An asparagine on a loop of the target, an HTH GntR-type domain-containing protein from Bacillota, stood out in the binding site, where asparagines of the binder gathered around it. The site also held a loop rich in arginine, a small hydrophobic patch and a helix bearing positive charges.

Target sequence: MIQVDVRSRVPIYEQIINSIKQMSISGVLLPNEKLPSVRELAKDMTINPNTIQKAYQELERQGIIYIKRGQGTFINPDIKAKNKEEKMANLKEIISNIVVESIYLGISKEELIEIIKNIYEKNQVQ

Starting minibinder, 78 residues: MTFKEKFEIAKQRFLRIMESDEPVSDEEFVSLFKEFNKLNIELYEGAGLSPEENEYYNDLANKYMEQLQEKWFKQQAQ

Computed backbone of the complex, before any changes:
């Protein structure tokens, strides 16, 4: 389910974050679904538990997961988490950087919009 | 085997790879990377070490893994 590639230049903790976010968006991980513990995931994937702990802490900060003490870690059902304004500002900054790079590469607005549409289709349609 | 003995074995594997001019194979790279992560799991679960020793070995394992990855990436770039 969650997979990491040690041969990737993307840090493992970011790979874990992205994988869980992708599975949540696509419906592979359902709202309130229980995630493996740090210890369980570390053993299953043979990854430093501290790396998984870092990824889980960031996912919780982003509102993607929540922790119920004594019960475990779960997918947050509320996509409209408390930090929406901060998340939107951060998202706008990321999009601005994408647009700047697109202009530099000669990618038109229409081409970029089509790329975005295709990405939405991948994540909304199995 | 004790944690320190297992770590020393992994360290010697690491040193042989880093001292060699030969490319590290995919299999050897993945195997050693996993071995350091198994050692980190053991540290996390409790290896009977002081907090200072625990941090030392965890940081050292991570440093070795980063260096191993860098050699791997350099090999891919030619």
């Amino acid at each position: 389910m969650i997979q990491v590639d040690v041969r990737s230049r993307v840090p493992i903790y970011e790979q874990i974050i992205n994988s869980i976010k992708q599975m949540s968006i696509s419906g592979v991980l359902l709202p309130n679904e229980k995630l493996p513990s740090v210890r369980e995931l570390a053993k299953d994937m043979t990854i430093n538990p501290n790396t998984i702990q870092k990824a889980y802490q960031e996912l919780e900060r982003q509102g993607i997961i929540y922790i119920k003490r004594g019960q475990g870690t779960f997918i947050n059902p509320d996509i409209k988490a408390k930090n929406k304004e901060e998340k939107m500002a951060n998202l706008k900054e990321i999009i601005s950087n994408i647009v700047v790079e697109s202009i530099y590469l000669g990618i038109s607005k229409e081409e970029l919009i089509e790329i975005i549409k295709n990405i939405y289709e991948k994540n909304q349609v199995q | 085997m004790t944690f320190k003995e297992k770590f020393e074995i992994a360290k010697q594997r690491f040193l042989r790879i880093m001292e060699s001019d030969e490319p590290v194979s995919d299999e050897e790279f993945v195997s050693l990377f996993k071995e350091f992560n198994k050692l980190n799991i053991e540290l996390y679960e409790g290896a009977g070490l002081s907090p200072e020793e625990n941090e030392y070995y965890n940081d050292l394992a991570n440093k070795y893994m980063e260096q191993l990855q860098e050699k791997w990436f350099k090999q891919q770039a030619q």

All structures and outcomes here were computed rather than measured, and experiments might disagree. The binder met the target with its second and third helices. Each candidate mutated the working design, the best binder up to that point, and was compared with it.

The first candidate combined Ile41 to Met with Tyr44 to Trp in the binder's second helix. Ile41 had rested against the target's Ala42, Lys43 and Pro49, and Tyr44 against that same proline. In this variant, the predicted interaction with the target was greatly weakened. No reliable bound arrangement emerged. The longer or bulkier side chains may have fitted poorly around the proline, but neither mutation could be blamed alone.

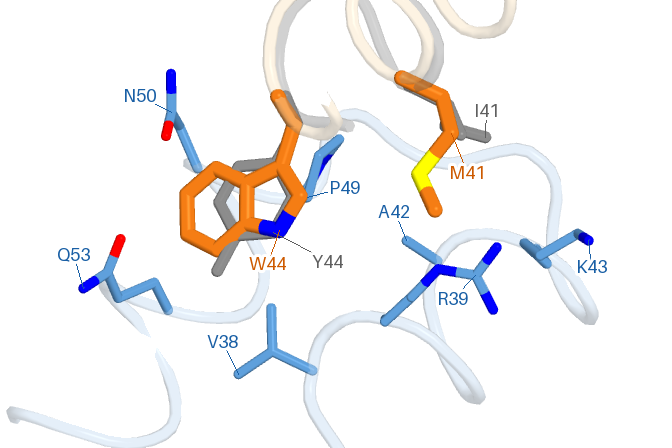
Ile41 to Met and Tyr44 to Trp, with old side chains in gray, new ones in orange and target residues, including Ala42, Lys43 and Pro49, in blue. In every panel, a dashed line is a polar contact in that particular model; the description keeps to bonds found in a majority of the models.

Phe73 to Glu replaced a ring in the third helix that had lain along the target's loop at Arg7, Ser8 and Arg9. Its computed effect was to weaken binding. The binder could not be placed with certainty. An acid might seem a natural partner for arginines, but it probably could not replace the broad packing surface of the ring.

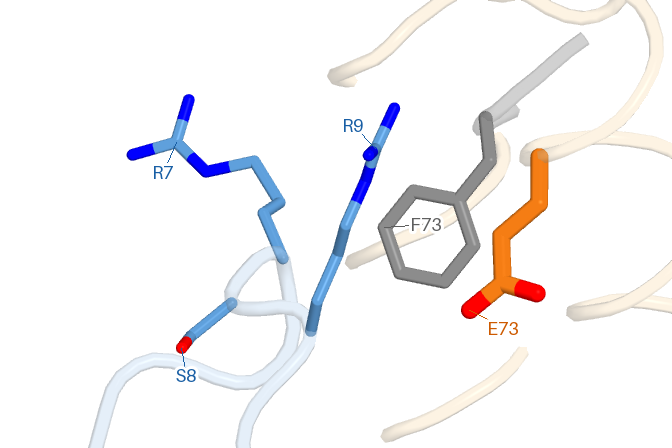
Phe73 to Glu beside target Arg7, Ser8 and Arg9.

Gln69 to Val, also in the third helix, removed an amide that had hydrogen-bonded to the backbone of target Val6. The predicted outcome was a large loss of affinity. The complex had no dependable structure, plausibly because short, nonpolar valine could not supply that bond.

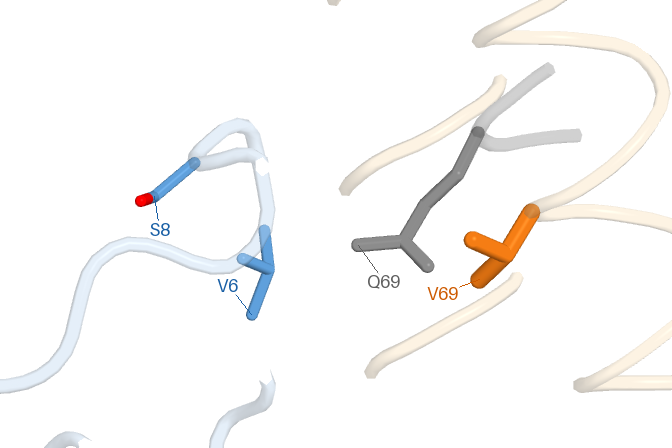
Gln69 to Val near target Val6 and Ser8.

Asn40 to Gln lengthened a second-helix side chain that had leaned on target Asn48. This variant was expected to gain affinity, and it became the working design. Gln40 kept the contact and added a hydrogen bond to Asn48, while binder Ile41 reached target Thr46. The extra methylene probably brought the amide within bonding range, although binder Asn37 and Asn62 lost their own bonds to the target asparagine.

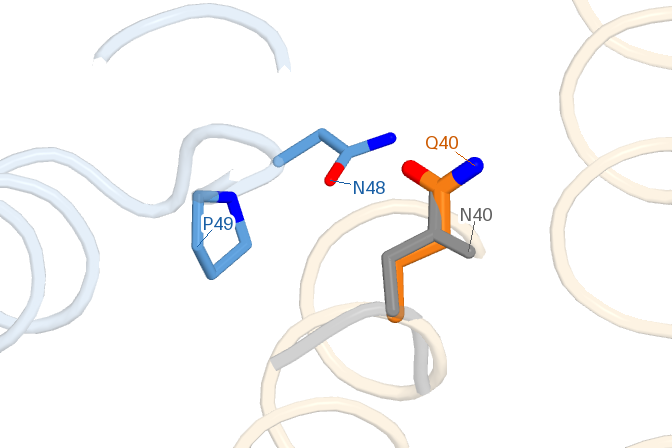
Asn40 to Gln with target Asn48 and Pro49.

Glu45 to Gln neutralized a second-helix residue that had touched target Lys43 and formed a salt bridge with it. The modelled interface was worse than that of the working design. Gln45 only grazed target Arg39, and binder Ile41 traded its contact with target Lys43 for one with Ile47. Negative charge appeared useful opposite this basic helix.

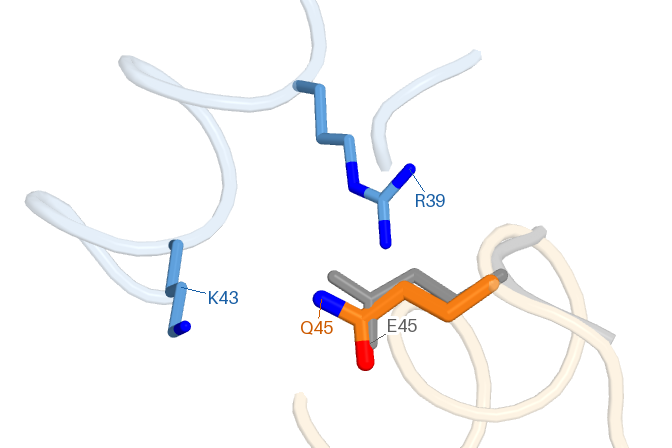
Glu45 to Gln facing target Arg39 and Lys43.

Phe73 to Leu put a smaller hydrophobic group where the ring had spanned target Arg7, Ser8 and Arg9. In this variant, the computed interaction was weakened. Leu73 reached only Arg9, and a new bond from binder Gln69 to the backbone of target Ser8 did not compensate. Hydrophobicity alone seemed insufficient to cover the loop.

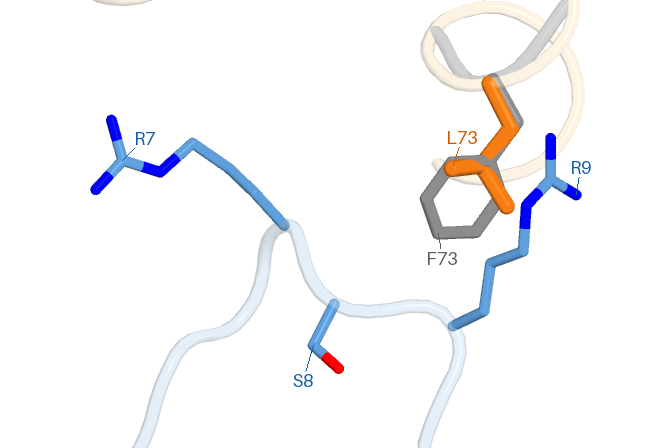
Phe73 to Leu beside target Arg7, Ser8 and Arg9.

Lys34 to Thr came together with Tyr44 to Met, both in the second helix. The lysine had lain against target Thr46, and the tyrosine against target Arg39 and Pro49. What the pair did to predicted binding was weaken it. Both new residues kept those partners, and the backbone of Met44 bonded to Arg39. Around target Asn48, binder Asn37 and Asn62 regained hydrogen bonds while Asn58 lost its own, and binder Ile41 left target Ala42. These mixed changes pointed to no single cause.

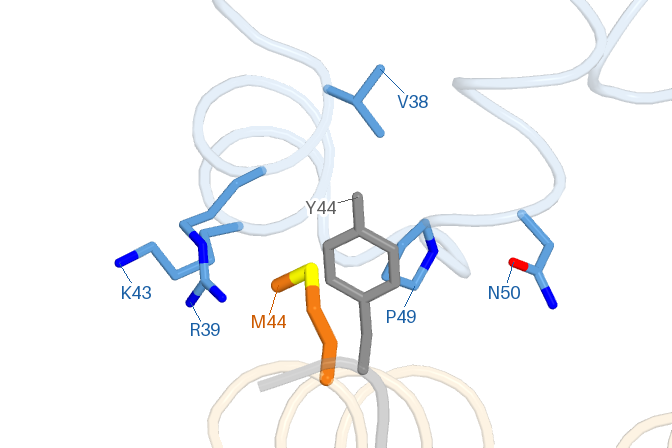
Tyr44 to Met with target Arg39, Lys43 and Pro49.

Gln69 to Leu exchanged the amide bonded to the backbone of target Val6 for a nonpolar group of similar size. The prediction was a severe loss of affinity. No trustworthy placement was found. Since leucine fared like valine, the missing polar group looked a likelier cause than size.

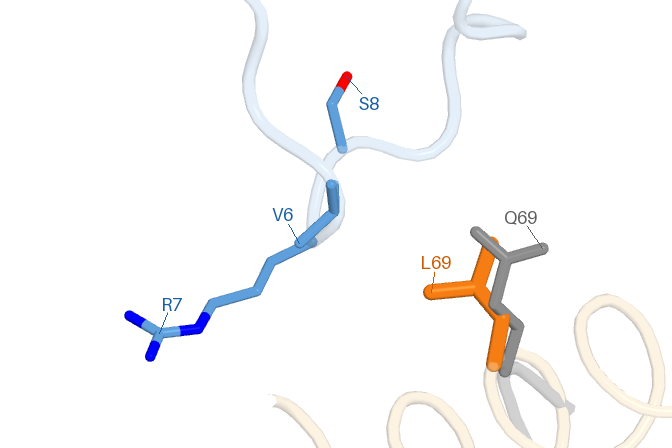
Gln69 to Leu near target Val6, Arg7 and Ser8.

Gln69 to Phe set an aromatic ring in place of the same link to target Val6. The variant was expected to lose much of its affinity. Its bound position was again uncertain, suggesting that added surface was no substitute for a hydrogen bond to the loop's backbone.

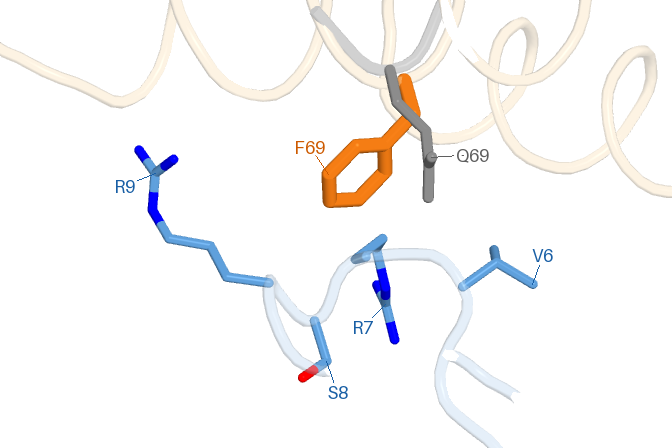
Gln69 to Phe, overlaid on the earlier design's pose, with target Val6, Arg7, Ser8 and Arg9.

Asn37 to Ser shortened a second-helix residue that, in the working design, touched target Thr46 and Ile47 without a hydrogen bond. The modelled interface was better, and Ser37 was carried forward alongside Gln40. Serine kept both contacts and bonded to the backbone of Thr46, while binder Asn62 recovered its bond to target Asn48. A small hydroxyl probably sat more comfortably than an amide this close to the loop.

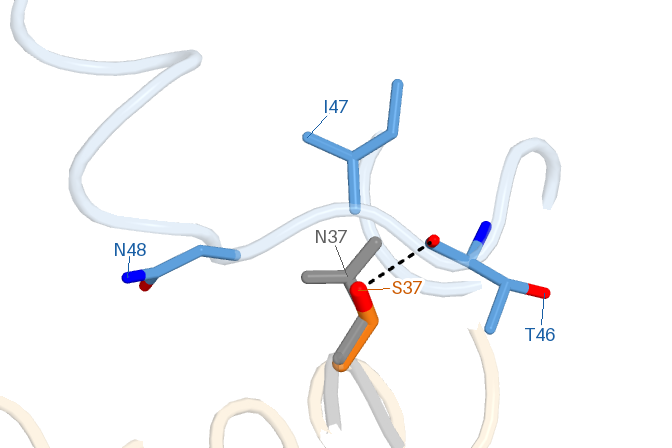
Asn37 to Ser against target Thr46, Ile47 and Asn48.

Asp26 to Glu and Glu45 to Asp altered acids at opposite ends of the second helix. Asp26 had only brushed target Arg7, whereas Glu45 had formed salt bridges with target Arg39 and Lys43. In this variant, the predicted interaction was roughly preserved, and neither mutation was kept. Glu26 lay against Arg7 in a salt bridge, while Asp45 paired with Arg39 alone. The backbone of binder Phe73 also bonded to target Arg9, and binder Tyr44 left target Arg39, with no clear net benefit.

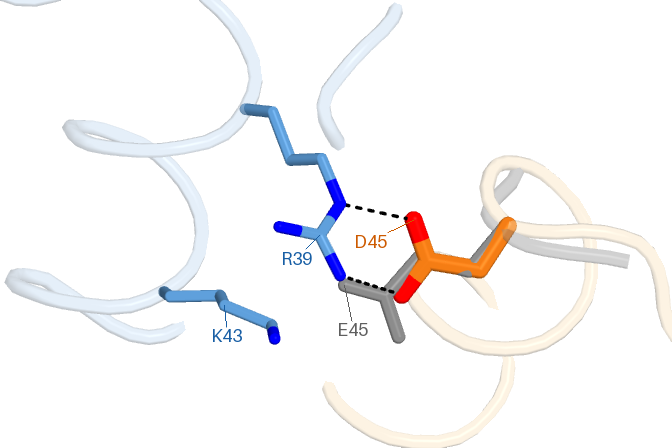
Glu45 to Asp, from the paired mutations, with target Arg39 and Lys43.

Glu45 to Asp was then made alone, shortening the acid that had bridged target Arg39 and Lys43. It left computed binding about as it was, and the working design stood. Asp45 gave up Lys43 but rested on Arg39 and kept that salt bridge. Set beside the glutamine result, this suggested that charge mattered more here than length.

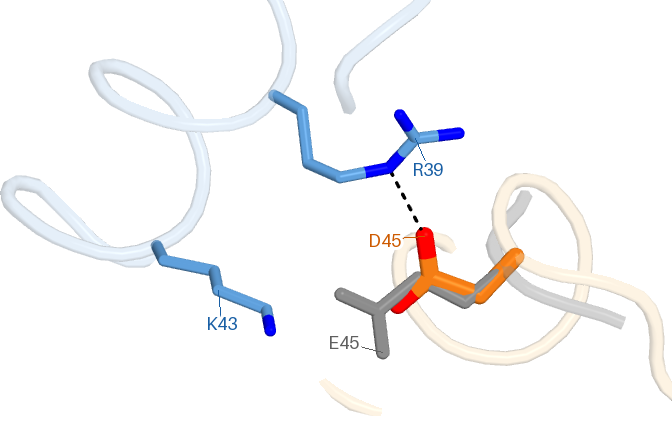
Glu45 to Asp facing target Arg39 and Lys43.

Asn58 to Leu replaced a third-helix amide that had hydrogen-bonded to target Asn48. The predicted result was a steep drop in affinity. Leu58 made only faint contact with target Asn50. Binder Asn62 and Gln69 also lost their hydrogen bonds, and binder Tyr44 parted from target Arg39, so the branched nonpolar group may have shifted how the whole binder sat.

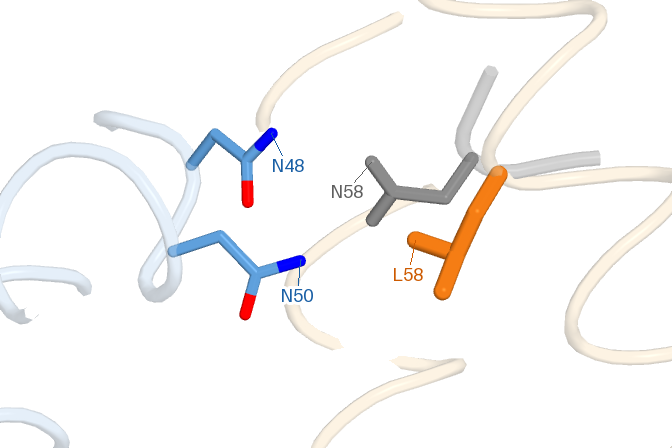
Asn58 to Leu near target Asn48 and Asn50.

Phe33 to Lys and Lys34 to Glu changed neighbors in the second helix. Phe33 had covered target Val6 and Ile12, while Lys34 had touched target Thr46 and bonded to the backbone of Met45. The variant was expected to bind far more weakly. Lys33 scarcely reached Val6, and Glu34 kept only Thr46. Binder Phe29 and Gln69 also lost hold of target Val6, and Phe73 of target Ser8. Placing a charge on the hydrophobic patch was a likely cause, though the mutations were not separated.

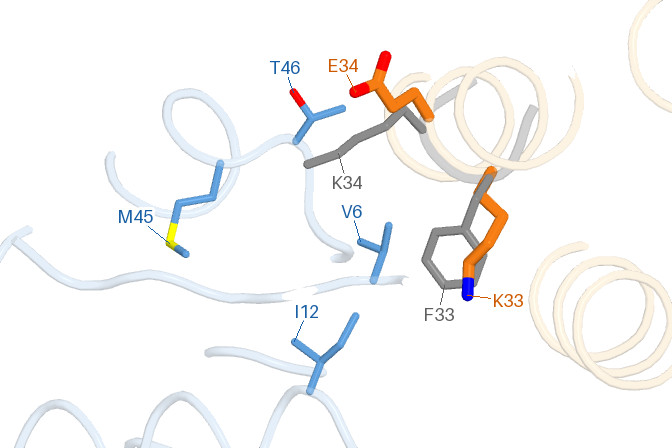
Phe33 to Lys and Lys34 to Glu with target Val6, Ile12, Met45 and Thr46.

Phe73 to Ile substituted a branched aliphatic chain for the ring on target Arg7, Ser8 and Arg9. The computed interface was poorer than the working design's. Like leucine, isoleucine touched only Arg9, supporting the idea that this loop suited a broad, flat side chain.

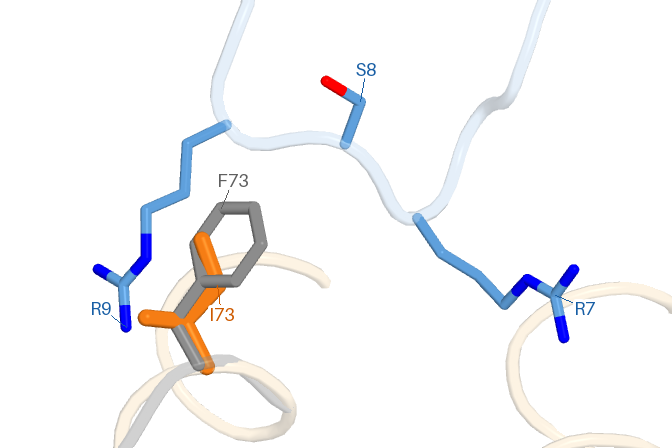
Phe73 to Ile beside target Arg7, Ser8 and Arg9.

Asp26 to Glu was paired with Met65 to Gln. Asp26 had been at the edge of contact with target Arg7, and Met65, in the third helix, had no lasting partner on the target. In this variant, the predicted interaction was strengthened, and both mutations entered the working design. Glu26 lay along Arg7 and formed a salt bridge, while Gln65 still had no stable contact. Binder Gln40 lost its bond to target Asn48, and Ile41 its contact with target Thr46. The longer acid may have helped, but it had brought no gain alongside Asp45, so the credit belonged to the pair.

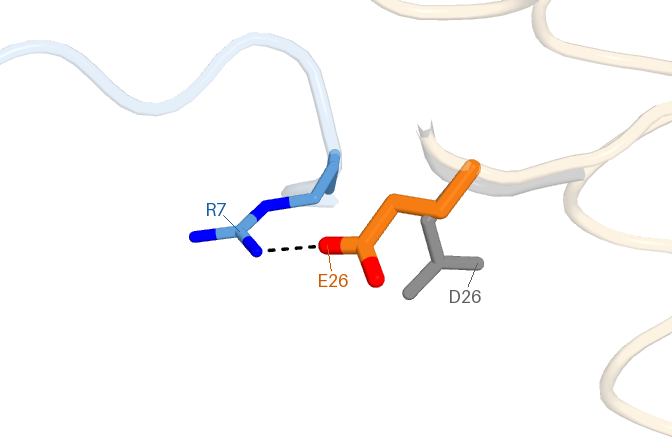
Asp26 to Glu with target Arg7.

Asn58 to Met and Phe73 to Trp changed the amide bonded to target Asn48 and the ring covering target Arg7 through Arg9. Together they left modelled binding about level, and were not adopted. Met58 lightly touched target Asn48 and Asn50, while Trp73 lay on Ser8 and Arg9 and bonded to the backbone of Arg7. Flexible methionine may have been easier to accommodate than leucine, or tryptophan may have offset a loss at position 58.

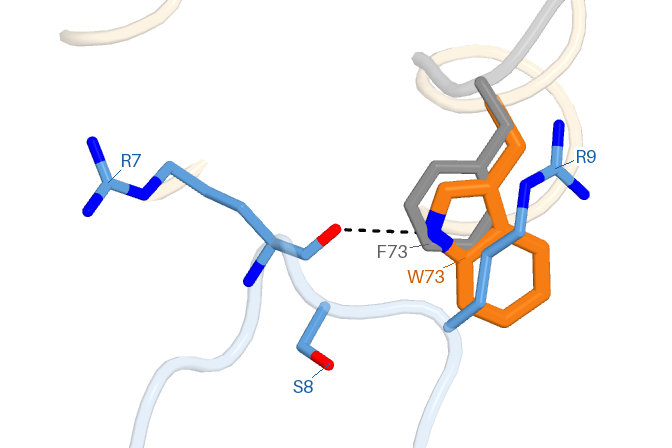
Phe73 to Trp beside target Arg7, Ser8 and Arg9.

Glu26 to Trp and Phe73 to Asp replaced the acid paired with target Arg7 and the ring lying across target Arg7, Ser8 and Arg9. The predicted outcome was a large loss of affinity. No convincing complex emerged. Removing both of these holds on the arginine loop probably unsettled the binder, though each mutation's share was unknown.

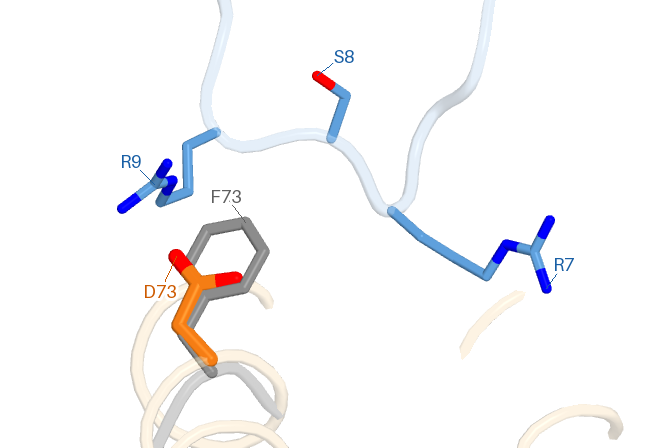
Phe73 to Asp beside target Arg7, Ser8 and Arg9.

The best design overall carried Asp26 to Glu, Asn37 to Ser, Asn40 to Gln and Met65 to Gln. It was predicted to bind far better than the start, and its interface was modelled with confidence.

Final sequence: MTFKEKFEIAKQRFLRIMESDEPVSEEEFVSLFKEFSKLQIELYEGAGLSPEENEYYNDLANKYQEQLQEKWFKQQAQ

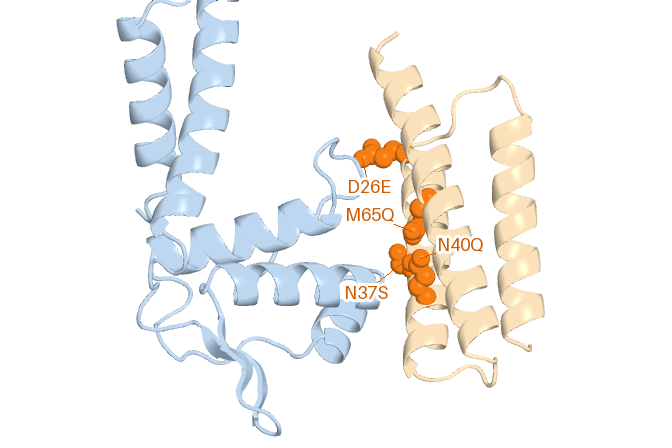
The whole final complex, with the target in pale blue, the binder in pale orange and side chains that differ from the start as orange spheres.

Along the target's arginine loop, the predictions favored glutamine at binder position 69, bonded to the backbone of target Val6, and an aromatic ring at binder position 73. Phenylalanine served there, with tryptophan a possible alternative seen only in a paired change. The favored design also kept binder Phe29 and Phe33 on the hydrophobic surface around target Val6. Glutamate at binder position 26 reached target Arg7, but was favored only in company with Gln65.

Around target Thr46 to Asn48, the predictions favored neutral polar side chains of suitable length: serine at binder position 37 and glutamine at 40, with asparagines retained at 58 and 62. Binder Ile41 and Tyr44 covered target Pro49, and either acid at binder position 45 suited the basic helix nearby. The predictions argued against nonpolar residues at 69, aliphatic or acidic ones at 73, leucine at 58 and loss of charge at 45. On the weaker evidence of paired mutations, they also discouraged a charge at 33 and the replacement of Ile41 or Tyr44.